# Mutations in a minibinder against a Maritalea GAF domain-containing protein

Target, a GAF domain-containing protein from Maritalea: MTNGKQCNSEDCNAIYHSLFLAAEHNPGCKLLTVMELDLDAGLAKRAYSSNPDAYPTSGTKPIIHNDWFEKVVMQQKPFLANAPDQMGDQFPDLDLITSLGCGAIVNVPVVENGKTILVINILHETGFFTPEKFQAACALAELFD

Starting binder, 63 residues: GRPFSFLSANLRKLIEIIKELIEIAKAKNDDEKAEELEEILKELEEVAKRRERERKAEEEEEQ

Structure prediction before any mutation:
């Protein structure tokens, strides 16, 4: 019996880079990162970044259980902030975000077997995510069905 | 549903999207982008082949 599916680093890189290319096409994307979660271990890591100079991939670190985590990861609801003033103190990297020409973010949970295993983070200019573009961003989770 | 069926659907959608992007890049005469995308497509197809072999091996264990 396998211990569930395993995604070697080369496979994950190809999949996540293809996700970025898909997001760049629809809805449009200036920056995409993927946070992998191990809820049983209480650990997270940035597994992919379309701009590794600004947002490098990381090793694992403890999950911070804040209001954002409760909404996106536990309640499995996407989050949208369409301007910097909507991001609040839950985004301590706001200055870095704005330095990259971004001012809007969508966080999309990917769920497997009832647990969030990934969060897709899609960033663009302030005001970019119309309702149609927000729906297209959320639909990216379907690439992991 | 079985996990490998779920993963197979993901790769098929990704592969179809990348193929569409290749055609868009070619229509714009962006040869560098088309070449980059064709390399990504090859990587995805290799992942799909590996996942299919793993699926078949898993089915044989379950028999």
């Amino acid at each position: 019996m396998t211990n569930g599916k395993q995604c070697n680093s080369e496979d994950c890189n190809a999949i996540y880079h293809s996700l970025f290319l898909a997001a760049e096409h629809n809805p449009g994307c200036k920056l995409l990162t993927v946070m992998e979660l191990d809820l049983d271990a209480g650990l997270a890591k940035r597994a992919y970044s379309s701009n590794p100079d600004a947002y490098p991939t990381s090793g694992t670190k403890p999950i911070i259980h804040n209001d954002w985590f409760e909404k996106v990861v536990m309640q499995q609801k996407p989050f949208l902030a369409n301007a910097p003033d909507q991001m609040g103190d839950q985004f301590p990297d706001l200055d870095l975000i704005t330095s990259l020409g971004c001012g809007a973010i969508v966080n999309v949970p990917v769920v497997e077997n009832g647990k969030t295993i990934l969060v897709i983070n899609i960033l663009h200019e302030t005001g970019f995510f119309t309702p149609e573009k927000f729906q297209a961003a959320c639909a990216l989770a379907e690439l992991f069905d | 549903g079985r996990p490998f069926s779920f993963l197979s659907a993901n790769l098929r959608k990704l592969i179809e999207i990348i193929k569409e992007l290749i055609e868009i890049a070619k229509a714009k005469n962006d040869d560098e982008k088309a070449e980059e995308l064709e390399e990504i497509l090859k990587e995805l197809e290799e992942v799909a082949k590996r996942r299919e072999r793993e699926r078949k091996a898993e089915e044989e264990e379950e028999q």

The site combined a helical face of the target, from D11 to H25, with its C-terminal residues. From the binder's first helix, N10 and K13 reached target L143 and D145, while L11, L14, I17, I18 and L21 laid hydrophobic side chains along the helical face. From the second helix, I40, L44, V47 and R50 covered the target between D11 and S18. All structures and binding effects here were model predictions, and experiments might show otherwise.

Mutant 1. The binder's mutations were L to F at position 7, L to M at 11 and I to V at 18. L7 had no lasting contact, L11 touched target I15, and I18 touched target S18 and L21. Binding was expected to stay level with the running best, the starting design, which was retained. F7 reached target C7, C12, Y16 and F144, M11 kept I15, and V18 only grazed S18. Gains in the loop may have offset losses in the helix.

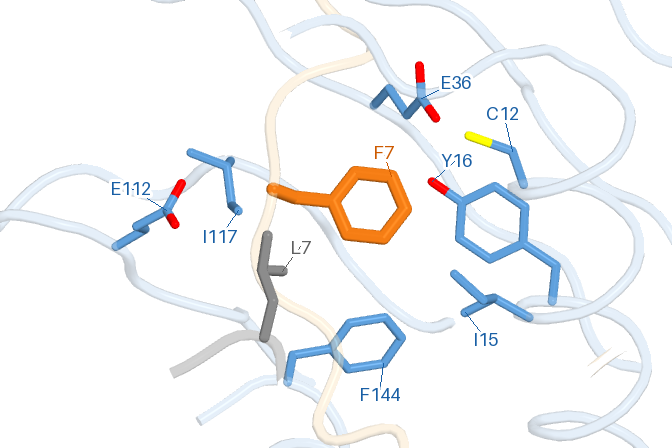
L to F at position 7, with the old side chain gray, the new one orange, and target residues including C12, Y16 and F144 blue. Here and below, any dashes link polar atoms that lie close in one sampled model; a bond that most other predictions lack is treated as absent in the text.

Mutant 2. This combined N to R at position 10, V to L at 47 and E to R at 61. N10 had rested on target L143 and D145 and V47 on D11, while E61 had no regular partner. The modelled interface was plausibly as stable as before, and nothing was carried forward. R10 met target F144 and formed a salt bridge with E112, and L47 added target I15. Lost contacts, including binder L44 with target S18, may have cancelled these gains.

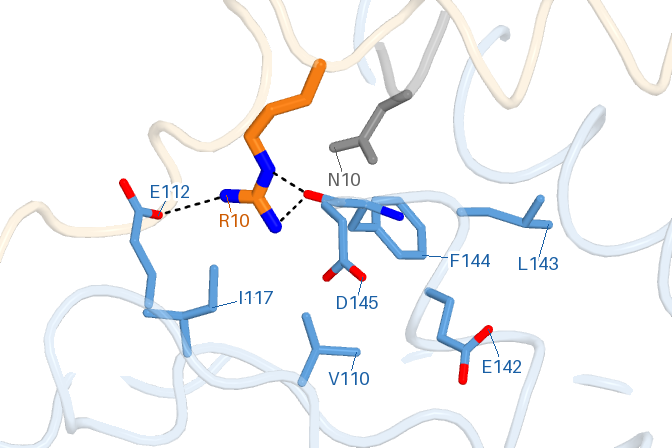
N to R at position 10, with target E112, L143, F144 and D145.

Mutant 3. The changes were F to Y at position 6, E to L at 43 and E to R at 58. Only E43 had a contact, a faint one with target A14. The predicted interaction kept the strength of the running best, which stayed in place. Y6 hydrogen-bonded to target N8 and L43 settled against A14, contacts perhaps too peripheral to matter.

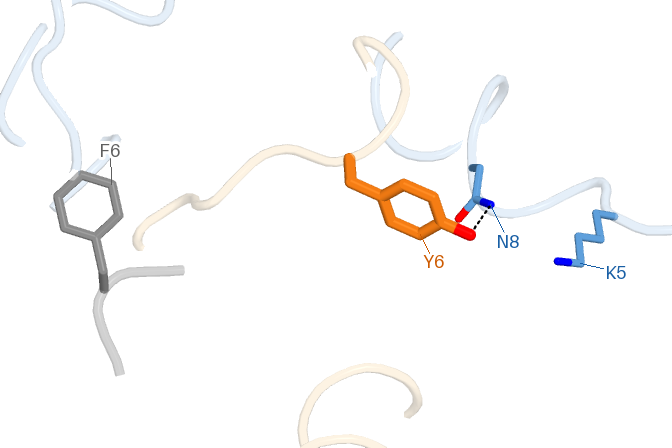
F to Y at position 6, with target K5 and N8.

Mutant 4. K to M at position 33 was paired with L to W at 44. K33 had brushed target L21 and E24, and L44 had covered A14, I15 and S18. The mutant was dropped, with far worse predicted binding. It could not be placed reliably on the target. Tryptophan may have been too bulky against the target helix, though losing the lysine could also have mattered.

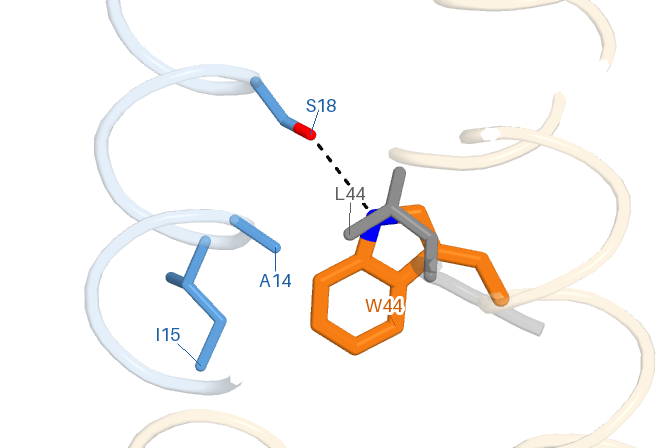
L to W at position 44, with target A14, I15 and S18.

Mutant 5. This carried F to K at position 6, previously without a stable contact, and N to W at 10, previously against target L143 and D145. The computed verdict was destabilizing for binding. K6 hydrogen-bonded to the backbone of target V111, and W10 spread over a hydrophobic patch including target I15, Y16, L19 and F144. The binder shifted, so accommodating the large ring may have compromised the overall fit.

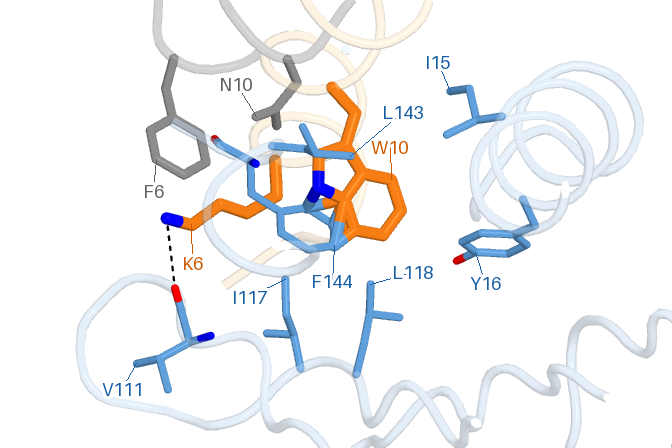
N to W at position 10 and F to K at 6, with target I15, Y16, V111 and F144.

Mutant 6. The mutations were E to L at position 20, E to K at 43 and L to V at 44. E20 had grazed target H25, E43 had grazed A14, and L44 had lain on A14, I15 and S18. Binding was expected to match the running best, which was retained. L20 had no lasting contact, K43 and V44 each touched only target A14, and binder L14 and I17 lost target L143. A smaller branched side chain seemed tolerable at 44 in this combination.

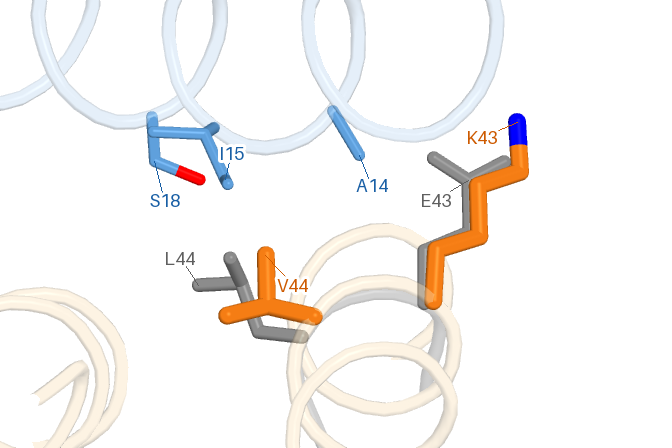
L to V at position 44 and E to K at 43, with target A14, I15 and S18.

Mutant 7. This joined N to F at position 10, I to Q at 17 and E to K at 58. N10 had touched target L143 and D145, I17 had touched A22 and L143, and E58 was unengaged. The modelled interface was plausibly far less stable. In a shifted pose, F10 met target I15, L19, L143 and F144, but Q17 held no contact and binder L14 lost target L143. Both the polar replacement at 17 and the ring at 10 could have unsettled the first helix.

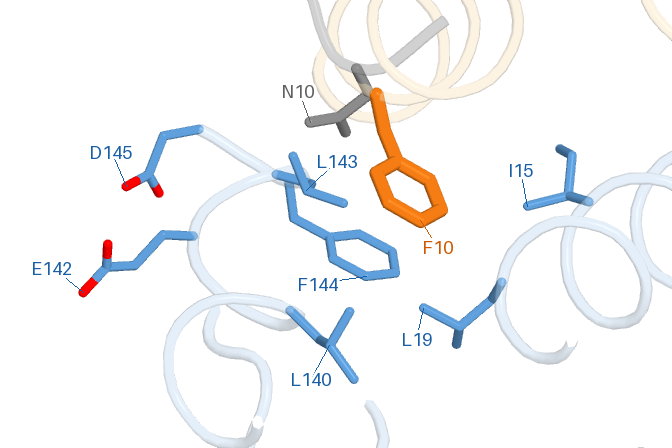
N to F at position 10, with target I15, L19, L143 and F144.

Mutant 8. I to S at position 18 came with K to M at 33. I18 had leaned on target S18 and L21, and K33 had skimmed L21 and E24. The predicted interaction lost a great deal of strength against the running best. The new serine scarcely reached target S18 and M33 found no partner, although binder E36 gained a hydrogen bond to target H17. Lost hydrophobic bulk at 18 was a possible cause, but mutant 4 had also fared badly with M33.

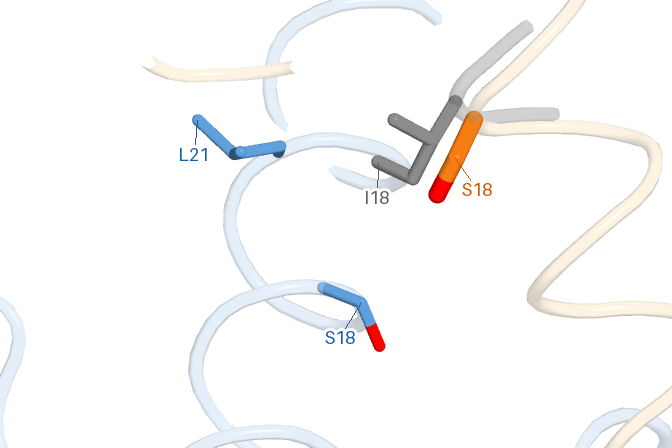
I to S at position 18, with target S18 and L21.

Mutant 9. The changes were L to R at position 37, which had lightly touched target L21, and L to A at 44, which had covered A14, I15 and S18. Predicted to bind worse, the mutant was dropped. R37 remained marginal, A44 only brushed target A14 and S18, and binder I17 lost target L143. Alanine may have been too small where valine had sufficed, though the new charge could have contributed.

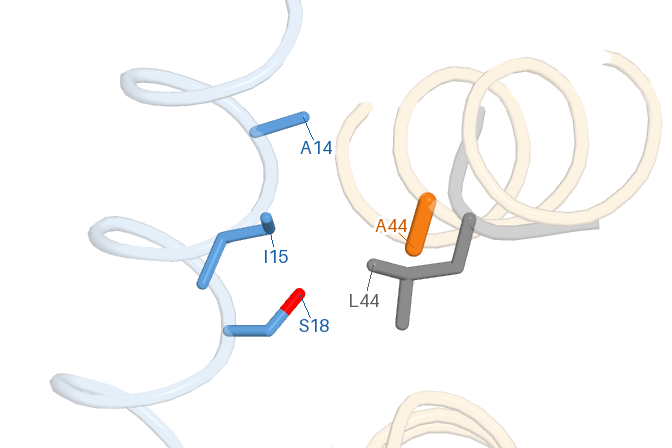
L to A at position 44, with target A14, I15 and S18.

Mutant 10. This carried L to K at position 7, formerly unengaged, and N to Q at 10, formerly on target L143 and D145. The pair was computed to be destabilizing for binding. K7 formed a salt bridge with target E112, Q10 hydrogen-bonded to the backbone of F144, and the binder moved. Polar pairs must compete with water, and these may not have repaid the loss of the original fit.

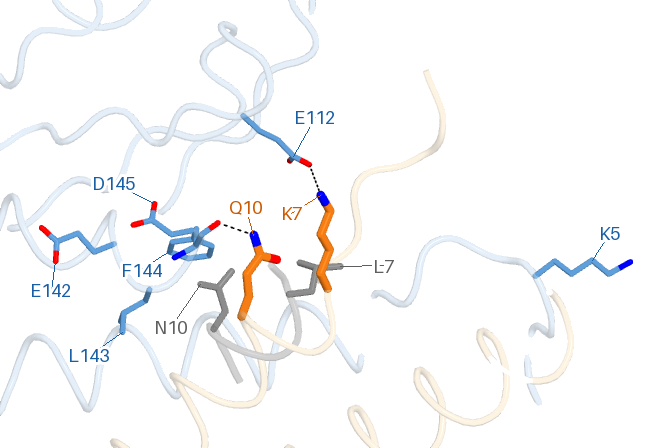
N to Q at position 10 and L to K at 7, with target E112, F144 and D145.

Mutant 11. K to Y at position 13 accompanied V to Y at 47. K13 had lain on target L143 and formed a salt bridge with D145, while V47 had touched D11. Binding was expected to decrease sharply relative to the running best. No dependable binding arrangement emerged. Removing the charge at 13 or crowding the target helix at 47 could each have been responsible.

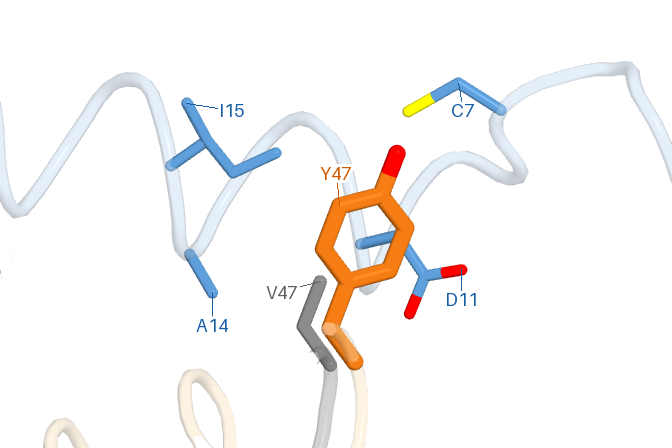
V to Y at position 47, with target C7, D11, A14 and I15.

Mutant 12. The mutations were N to S at position 10, which had contacted target L143 and D145, and I to Y at 18, which had contacted S18 and L21. The computed interface was plausibly much less stable. The binder's placement was too uncertain to assign contacts. Tyrosine may not have fitted a space suited to isoleucine or valine, but its effect was not separated from the serine's.

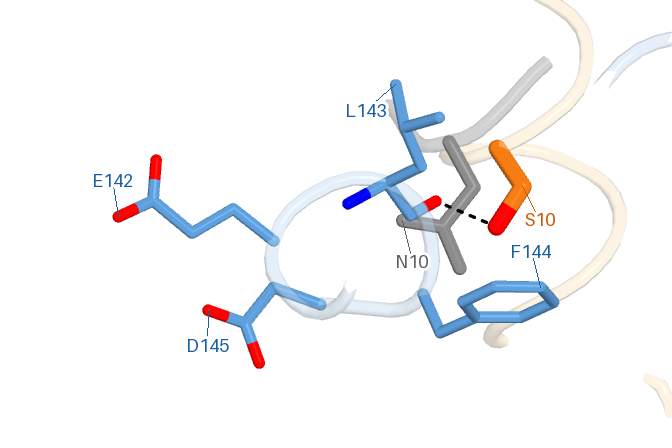
N to S at position 10, with target E142, L143, F144 and D145.

Mutant 13. P to H at position 3 was paired with I to A at 40. P3 had no regular partner, and I40 had rested on target H17. The predicted interaction gained strength, and this mutant became the running best. H3 stayed unengaged, and A40 only skimmed target H17, S18 and L21. Binder K33 gained a salt bridge with target E24, while binder L21 and L44 lost target L21 and A14, respectively. The smaller residue may have let the second helix settle differently, though neither mutation was tested alone.

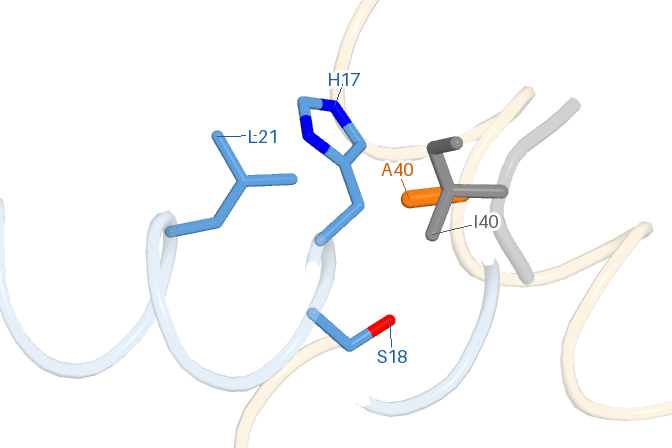
I to A at position 40, with target H17, S18 and L21.

Mutant 14. On that background came F to S at position 4, F to M at 6 and L to N at 7. Of these loop residues, only F6 had a firm contact in the running best, with target I117. The mutant was a keeper, predicted to bind better, and became the running best. The pose shifted, with M6 against target I15, L143 and F144, N7 hydrogen-bonded to the backbone of D145, and S4 grazing E112. Binder L44 regained target A14, while binder L11 lost target I15. Flexible methionine and a backbone hydrogen bond may together have anchored the loop.

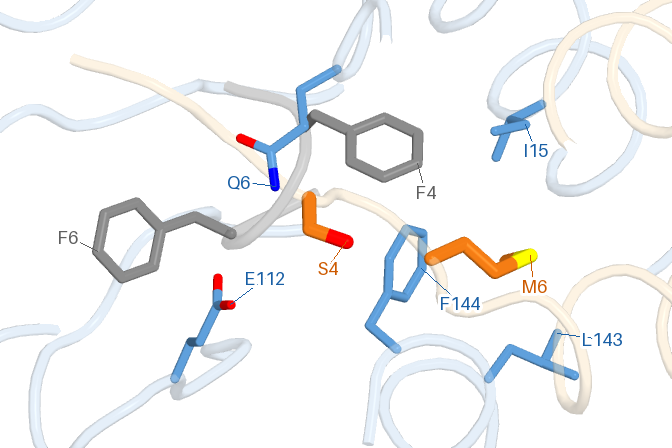
F to M at position 6 and F to S at 4, with target I15, E112, L143 and F144.

Mutant 15. This carried G to S at position 1, which had no lasting contact, and R to K at 2, which had brushed target N3 and G4. The computed verdict was neutral for binding, and neither was kept. S1 remained free and K2 just reached target E112, suggesting that the binder's tip contributed little.

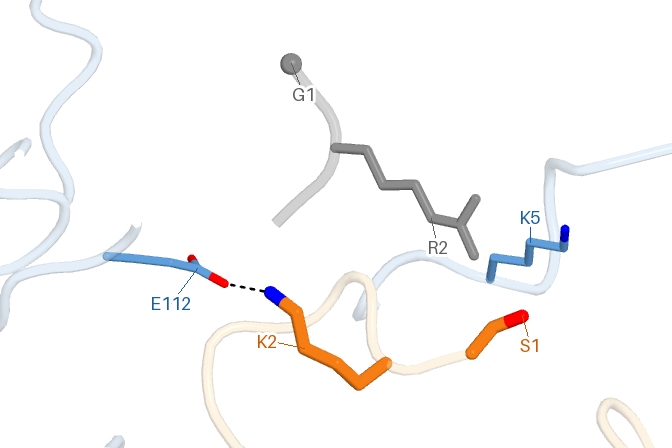
R to K at position 2 and G to S at 1, with target K5 and E112.

Mutant 16. R to K at position 2 recurred, with E to Q at 43. R2 had faintly touched target N3 and G4, and E43 had grazed A14. Binding was expected to stay level, so the running best stood. K2 brushed target M1 and Q43 still grazed A14. The charge at 43 appeared unimportant, consistent with the earlier leucine and lysine.

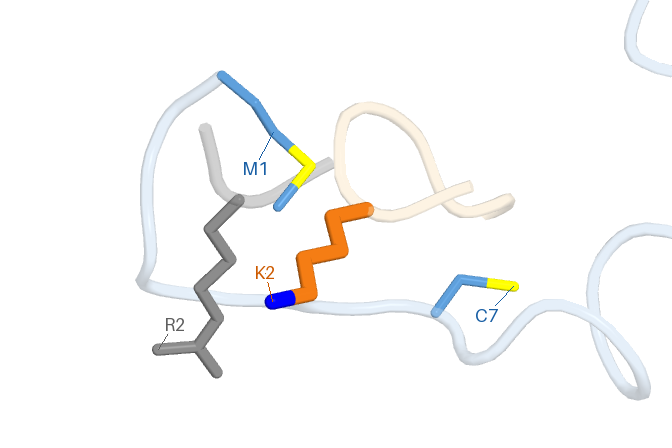
R to K at position 2, with target M1 and C7.

Mutant 17. The changes were S to K at position 4, which had skimmed target E112, and A to G at 27, an unengaged position in the first helix. The modelled interface was plausibly as stable as before, and neither was adopted. K4 formed no salt bridge with target E112, only grazing it, and G27 had no partner. Both probably lay outside the working interface.

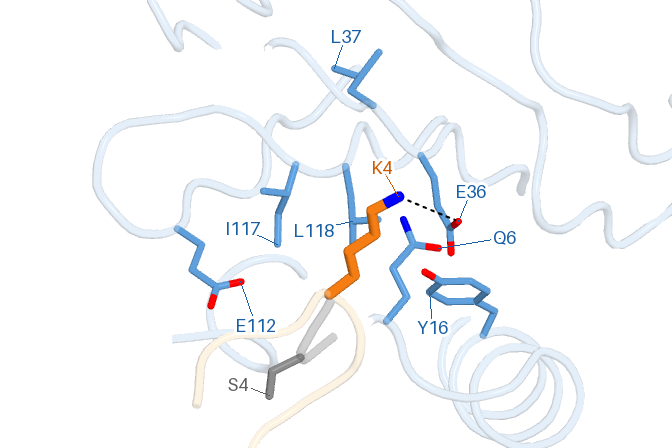
S to K at position 4, with target Q6, Y16, E112 and I117.

The overall best was mutant 14, with a confidently modelled interface and far better predicted binding than the start. It carried P to H at position 3, F to S at 4, F to M at 6, L to N at 7 and I to A at 40.

Final binder: GRHSSMNSANLRKLIEIIKELIEIAKAKNDDEKAEELEEALKELEEVAKRRERERKAEEEEEQ

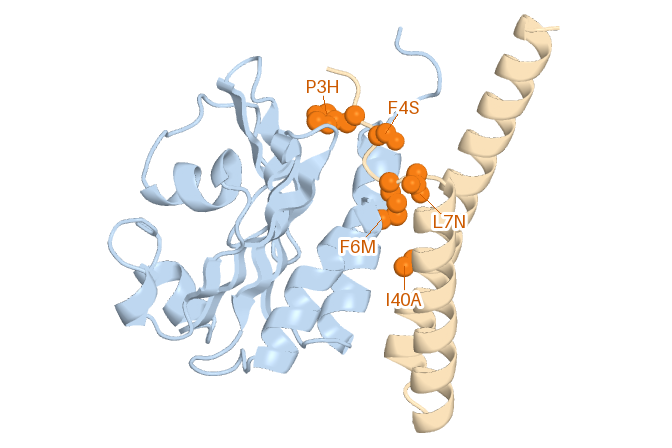
The final complex, with the target pale blue, the binder pale orange and the side chains that differ from the start as orange spheres.

Against this target, the predictions favored medium-sized aliphatic side chains along the helical face: binder L14 and L44 over target I15 and S18, I18 on S18, and V47 on D11. Farther along, binder L37 met target L21, and binder L21 and I24 met target H25. Positive residues closed both ends, with binder R50 pairing with target D11 and binder K33 with target E24. At the target's C-terminus, the favored arrangement was a flexible hydrophobic residue at binder position 6 and asparagines at 7 and 10, both hydrogen-bonding to the backbone of target D145. A small residue at binder position 40 accompanied the first gain.

The predictions disfavored mutants with aromatic rings at binder positions 10, 13, 18, 44 or 47, very small residues at 18 or 44, glutamine at 17, or methionine at 33. Because mutations always came in groups, these position-by-position preferences remained inferences. New contacts alone were a poor guide, since several mutants gained them with level or worse predicted binding.